# A minibinder against archaeal ribonuclease P protein component 1

The binder covers a face of archaeal ribonuclease P protein component 1 made of short strands, their neighbouring loops and part of the C-terminal tail. Exposed hydrophobic side chains lie there among acidic and basic ones. All structures and effects on binding described here come from computer prediction, not laboratory measurement.

Target sequence: MNTIENVLKDELIGLHVEVVASKNKDQIGLKGRVVDETKNMLVIAQNSTEKKVYKAQTSFKFTLKDGQNVLVDGILLLARPEERIKKTIRKTRW

Starting binder, 91 residues: QSPEEEYERAMALHRFQRQMQIIFGSPMGREIFARRAGLFEPGFVAALLENADEWGAGREVEVSEDMLDYHNEMSAEIRKIVIEILEAEDQ

Co-folded model of the target and the binder:
């Protein structure tokens, strides 16, 4: 299983992240922690300030739990719904 | 229910479980949460605390649709707590 597949399957919230390329040039170099995620966006926090970053226009460098860095085009974070996500939902009840 | 709606619910559940793991996975996270717990419905807080150790260990915790909906409604406040915890870890 390659490193990109691990990022796509793992929960991103909590990871160190840097924006390394973006259509929004003001966001290039934004570095912090992923604190939230939606289908289309990551929320990155630094210095108690959160910034919303659209995945589709952005390339990210994630630092994994083992310290390994992975470069991920944000479009890949949109296009791959997780089968494990569906299975987890079926176990949920109140 | 459309495939897009199913995907969004699954993402919301994973977000919830990961954020709770961050909150309950350390004594510091639990302390930070406790300081802000008054912002949330008491029933929600009680349900979280009932399974605090399971949340912190990253084990699966059953989450009702009502809990998931409330967590989504309160996402900004949960995010503030998560930010405080993660930035404290980096100090």

The binder meets this surface through helices 1 and 4. Each design adds two binder mutations to the working design, the best so far, and is compared with it. Neither mutation is tested alone.

## Helix 1 and the end of helix 4

Design 1 combines p.His14Asn and p.Glu60Arg. His14 packs against target Glu11 and Ile85, while loop residue Glu60 has no stable contact. The result is a better predicted binder and becomes the working design. Asn14 only grazes target Pro81, and Arg60 stays free. Binder Tyr7 gains target Arg80, but Gln19 loses its hold on the target, so the contacts offer no clear explanation.

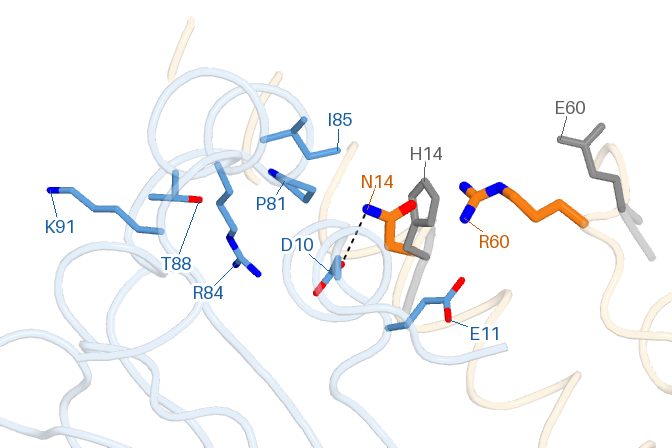
Mutations p.His14Asn and p.Glu60Arg near target Glu11, Pro81 and Ile85, with old side chains gray, new ones orange and target residues blue. The close-ups each come from a single predicted structure, whose polar contacts are dashed; a bond that most other predictions lack is treated as absent in the text.

Design 2 carries p.Arg79Pro and p.Leu86Trp. Arg79 forms salt bridges with target Asp36 and Glu50, and Leu86 rests on target Gly14 and Arg33. It ranks far worse, with no reliable placement of the binder. Proline removes the charge and probably disrupts helix 4, while tryptophan may be too bulky.

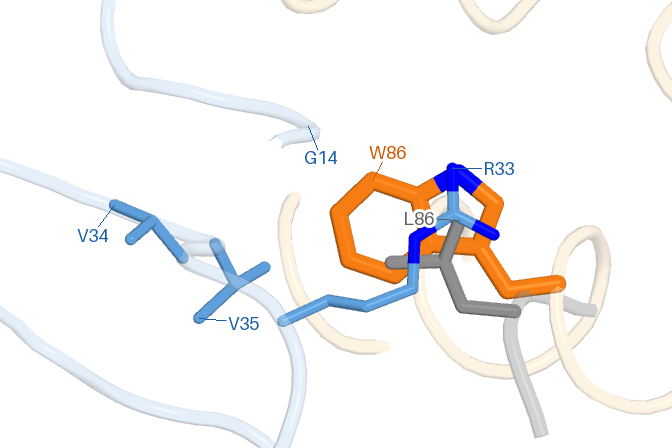
Mutation p.Leu86Trp beside target Gly14, Arg33 and Val35.

In design 3, p.Glu4Pro replaces a salt bridge partner of target Lys39, and p.Ile22Val shortens a side chain lying against target Ile13. A much weaker binder is expected. Pro4 makes no lasting contact and Val22 hardly reaches Ile13; either loss could matter.

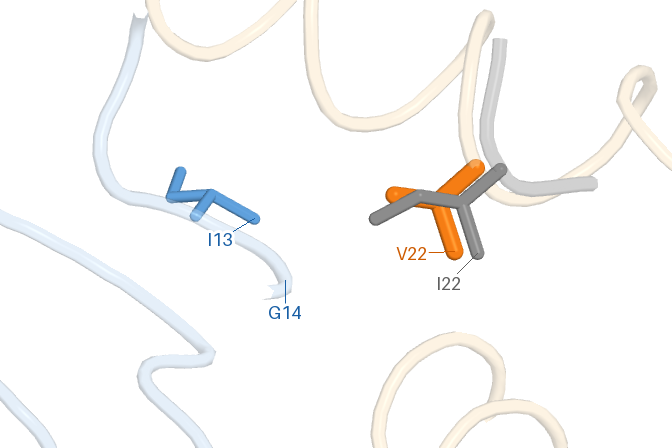
Mutation p.Ile22Val beside target Ile13 and Gly14.

Design 4 pairs p.Leu86Met, at the contact with target Gly14 and Arg33, with p.Asp90Ser, whose aspartate bonds to target His16 and Arg33. It scores far below the working design, and its binding position is uncertain. Changing two neighbours of Arg33 together may loosen this end of the helix.

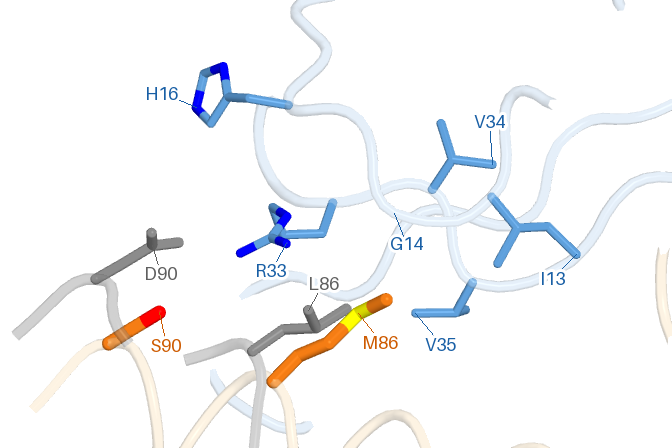
Mutations p.Leu86Met and p.Asp90Ser near target Gly14, His16 and Arg33.

## The middle of helix 4 and the preceding loop

Design 5 introduces p.Phe44Leu in helix 3 and p.Ser75Arg in helix 4, where neither original residue holds a contact. The pair is predicted to be beneficial and is carried forward. Leu44 remains off the interface, but Arg75 forms a salt bridge with target Asp36 and a hydrogen bond to the backbone of target Glu37. A long cationic side chain reaching an acidic patch that serine cannot is the likely reason.

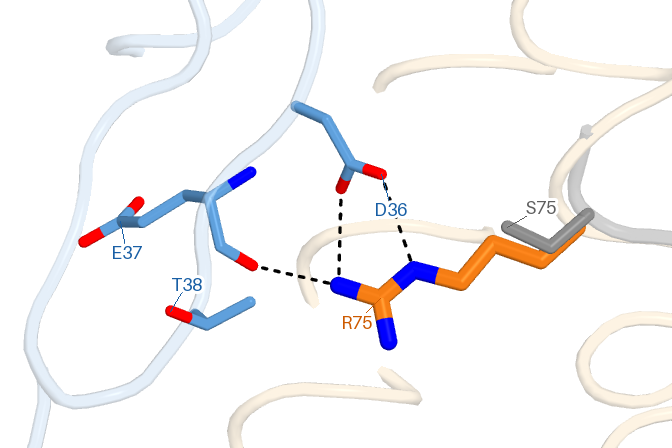
Mutation p.Ser75Arg beside target Asp36, Glu37 and Thr38.

Design 6, with p.His71Phe and p.Met74Arg, also changes two residues without persistent target contacts. It ranks better and becomes the working design. Neither new side chain engages the target, and as the binder shifts, Tyr7 loses target Ala79 and Arg15 its bond to target Glu37. These contacts do not explain the gain.

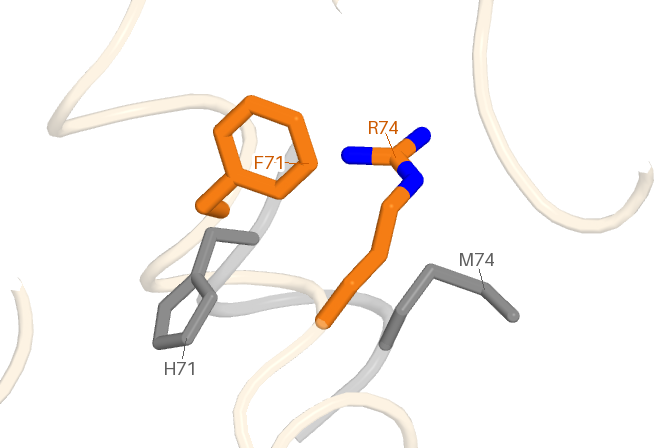
Mutations p.His71Phe and p.Met74Arg, with no target residue near enough to draw.

Design 7 alters the loop through p.Arg60Asp and p.Glu62Ile. Arg60 is free, whereas Glu62 forms a salt bridge with target Arg90. This is a much poorer predicted binder. Asp60 touches target Lys87, Ile62 meets Arg90 without charge pairing, and binder Tyr7 leaves target Pro81. The cost could lie in these changes or in making position 60 acidic again.

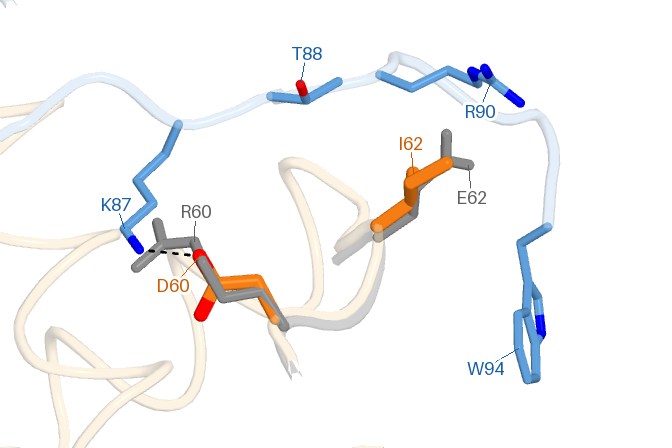
Mutations p.Arg60Asp and p.Glu62Ile near target Lys87 and Arg90.

## Around target Ile13 and the interface rim

Design 8 makes p.Ile22Leu at the contact with target Ile13, and p.Asp90Gln at the salt bridge with target Arg33. The predicted effect is strongly deleterious. Leu22 still packs on Ile13, but neutral Gln90 only brushes target His16 and Arg33. The binder moves and Arg75 loses its backbone hydrogen bond, so the damage may extend beyond the mutated sites.

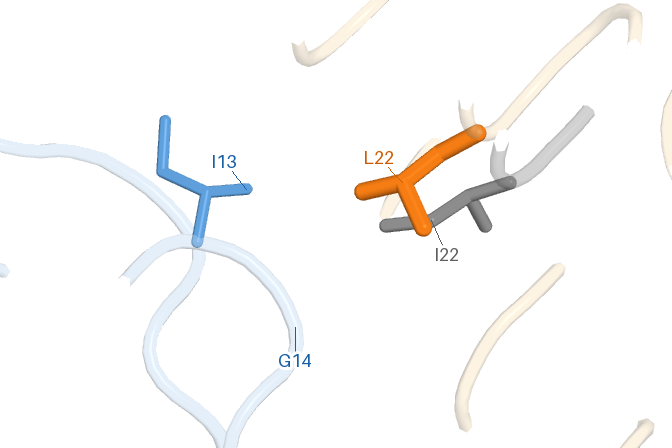
Mutation p.Ile22Leu beside target Ile13 and Gly14.

Design 9 joins p.Arg18His with p.Val63Leu. Arg18 lies against target Glu11 and Ile13 and hydrogen bonds to the Ile13 backbone; Val63 has no regular partner. It ranks far worse. His18 keeps those contacts and Leu63 adds none, leaving the drop unexplained.

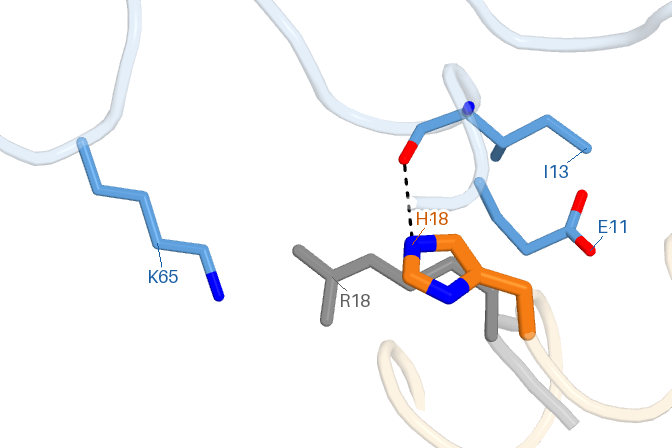
Mutation p.Arg18His near target Glu11, Ile13 and Lys65.

In design 10, p.Glu62Tyr replaces the partner of target Arg90, and p.Glu65Lys a residue that grazes target Lys91. It scores about level with the working design, which is retained. Neither new residue holds a contact, the binder shifts, and Tyr7 leaves target Pro81. Both that contact and the Arg90 salt bridge therefore seem dispensable here, making them doubtful explanations for design 7.

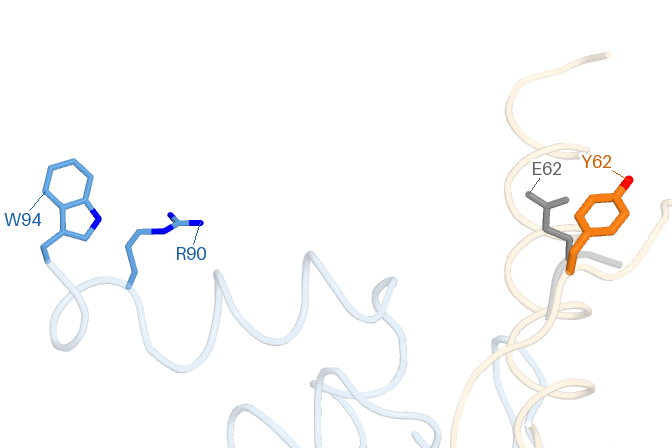
Mutation p.Glu62Tyr near target Arg90 and Trp94.

Design 11 has p.Met11Ile and p.Ile22Phe, at residues packed against target Thr38 and Ile13 respectively. It is expected to be a far weaker binder. Both contacts survive and Ile11 adds target Pro81, but the binder shifts, costing Arg15 its packing and Arg18 its hydrogen bond at Ile13. The new shapes may unseat helix 1.

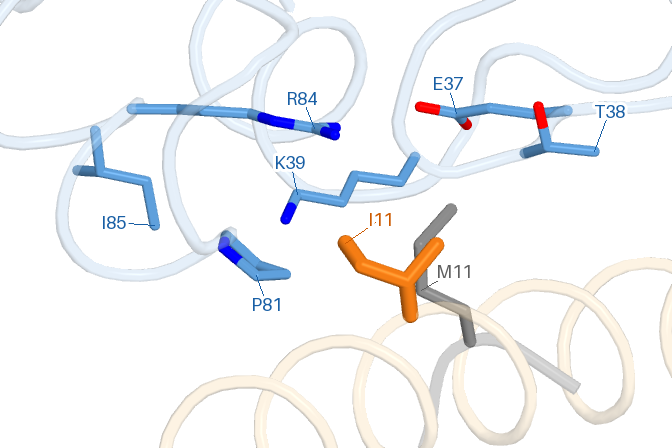
Mutation p.Met11Ile near target Thr38 and Pro81.

Design 12 introduces p.Leu13Trp and p.Arg15Tyr. Binder Leu13 touches target Ile89, and Arg15 touches target Ile13. It scores far below the working design. Trp13 finds no stable partner, Tyr15 contacts target Ile13 and Asp36, and the binder is displaced. The rings may fit poorly, and tyrosine offers no positive charge to this acidic area.

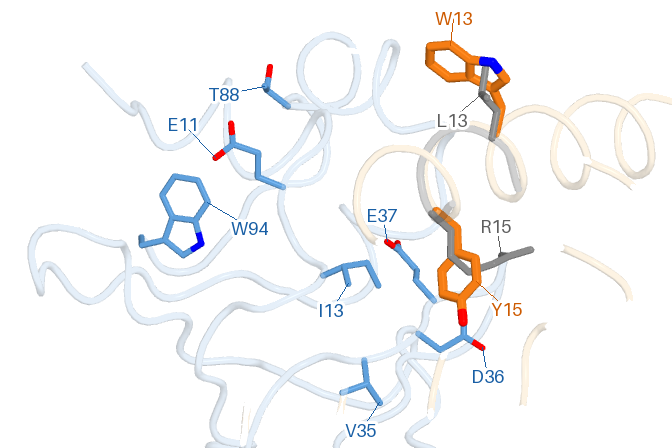
Mutations p.Leu13Trp and p.Arg15Tyr near target Glu11, Ile13 and Asp36.

## Charged patches and flanking contacts

Design 13 combines p.Asp66Phe, at a position without target contacts, and p.Arg79Glu, at the salt bridges to target Asp36 and Glu50. The pair is predicted to be strongly deleterious. Phe66 stays free, while Glu79 sits near both carboxylates, and the shifted binder loses the Arg75 backbone bond. Charge repulsion is the probable cause.

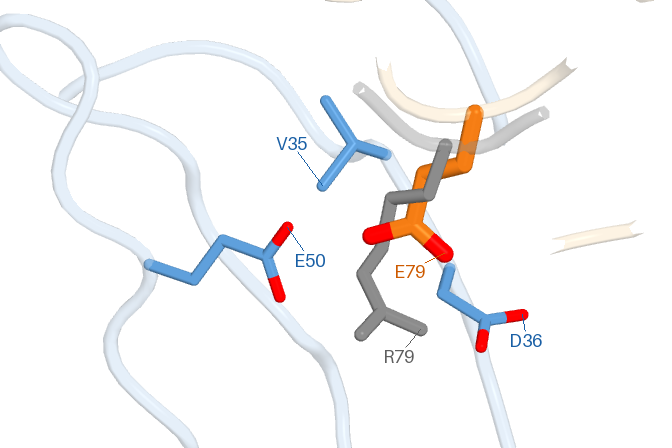
Mutation p.Arg79Glu beside target Val35, Asp36 and Glu50.

Design 14 pairs p.Tyr7Arg with p.Ile22Phe. Tyr7 packs against target Lys39 and Pro81, and Ile22 against target Ile13. It ranks far worse and has no dependable docked position. Arginine might be repelled by Lys39, though Phe22, shared with design 11, could also be responsible.

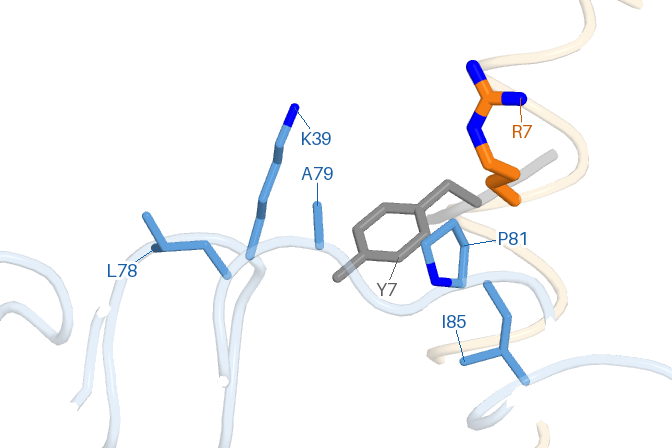
Mutation p.Tyr7Arg, overlaid on the working design's pose, near target Lys39 and Pro81.

Design 15 makes p.Arg75His and p.Asp90Glu. Arg75 bonds to target Asp36 and Glu37, and Asp90 to target Arg33. A much poorer predicted binder results. Glu90 preserves its salt bridge and adds a hydrogen bond to target His16, whereas the shorter, mostly neutral His75 scarcely reaches Asp36. This points toward the loss of Arg75, consistent with design 5.

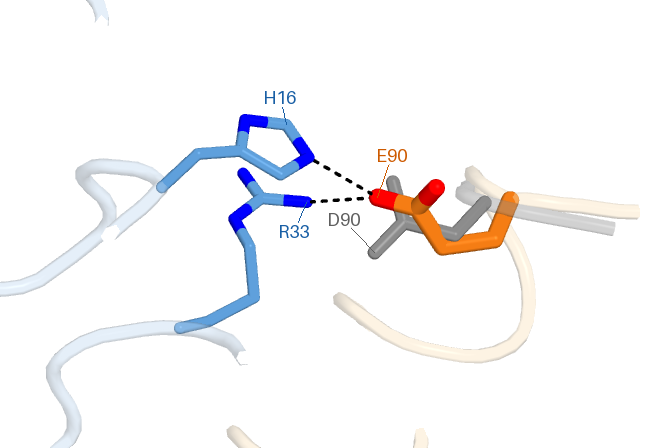
Mutation p.Asp90Glu beside target His16 and Arg33.

In design 16, p.Arg9Thr and p.Glu65Tyr replace residues that only skim target Ile89 and Lys91, respectively. The predicted effect is roughly neutral, and the working design stays. Both light contacts disappear, suggesting that they contribute little.

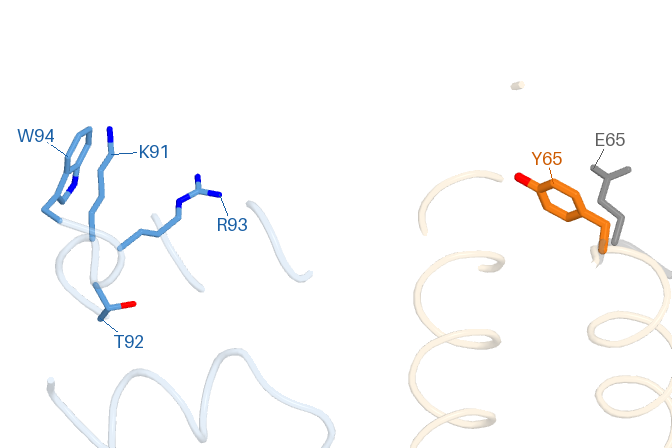
Mutation p.Glu65Tyr near target Lys91 and Trp94.

Design 17 carries p.Arg9Gln, at the slight contact with target Ile89, and p.Arg18Glu, at the contact with target Glu11 and Ile13. It is expected to be a weaker binder. Gln9 is free, and Glu18 keeps its packing but loses the backbone hydrogen bond. Since position 9 tolerates threonine, position 18 is the likelier cause, although design 9 keeps that bond and drops further.

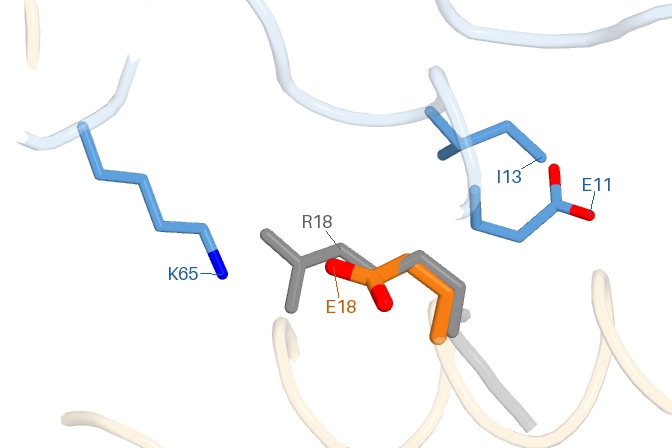
Mutation p.Arg18Glu near target Glu11, Ile13 and Lys65.

Design 18 combines p.Glu65Gln and p.Leu68Ala. Glu65 brushes target Lys91, and Leu68 has no sustained target contact. It scores below the working design. Neither replacement contacts the target, and Arg75 loses its bond to target Glu37. Position 65 accepts other residues, so Leu68 may help support the binder's fold.

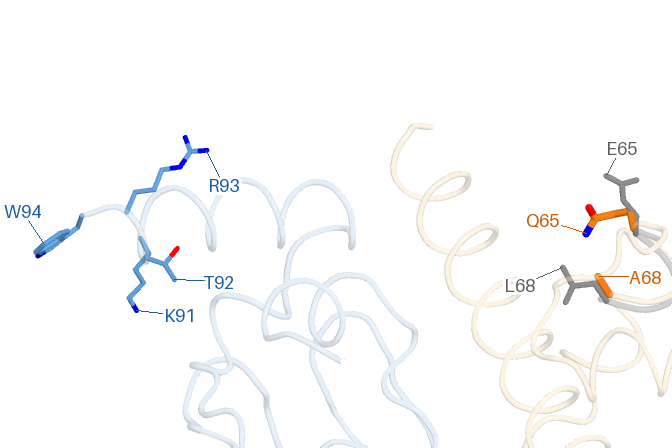
Mutations p.Glu65Gln and p.Leu68Ala near target Lys91 and Trp94.

Design 19 has p.Arg15Asn, at a contact with target Ile13, and p.Asp90Pro, at the salt bridge with target Arg33. It ranks worse. Asn15 retains Ile13 and adds a hydrogen bond to the target Glu37 backbone, but Pro90 makes no contact and helix 4 loses packing on target Val35 and Ser48. A looser helix end may outweigh the gains, although losing the Arg33 bridge evidently need not cause a large drop.

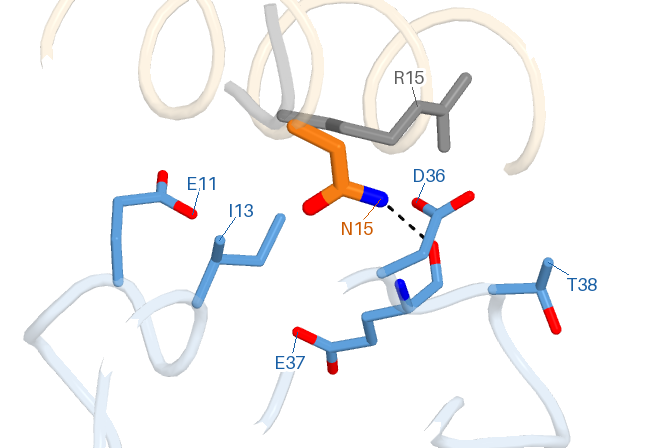
Mutation p.Arg15Asn near target Ile13, Asp36 and Glu37.

## What the target wants from a binder

Design 6 is the best overall, ranking far better than the start with a confidently predicted interface. It carries p.His14Asn, p.Phe44Leu, p.Glu60Arg, p.His71Phe, p.Met74Arg and p.Ser75Arg.

Final sequence: QSPEEEYERAMALNRFQRQMQIIFGSPMGREIFARRAGLFEPGLVAALLENADEWGAGRRVEVSEDMLDYFNERRAEIRKIVIEILEAEDQ

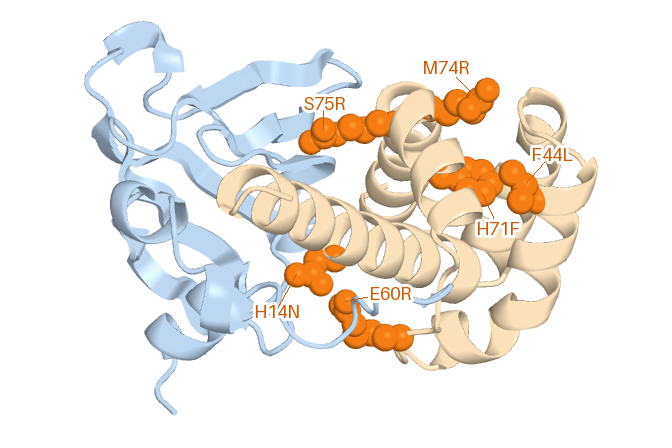
The final complex, with the target pale blue, the binder pale orange and side chains that differ from the start as orange spheres.

The predictions most clearly favor long, positive side chains at binder positions 75 and 79, facing target Asp36 and, for position 79, Glu50. Further along helix 4, they favor keeping Leu86 against target Gly14 and Arg33, and Asp90 paired with Arg33. Binder Ile83 on target Val35, Glu87 at target Asn47 and Ser48, and Glu89 at Arg33 complete this face but are untested.

On helix 1, the predictions favor Arg15, Arg18 and Ile22 around target Ile13. Every design replacing one of them ranks worse, though always alongside a second mutation. Binder Tyr7, Met11 and Leu13 supply flanking aromatic and hydrophobic packing, while positions 9, 62 and 65 appear more tolerant.

The predictions argue against an acid at position 79, proline within helix 4, and larger aromatic rings at existing packing sites. Even conservative swaps warrant caution, since a design can preserve its contacts and still be a much poorer predicted binder.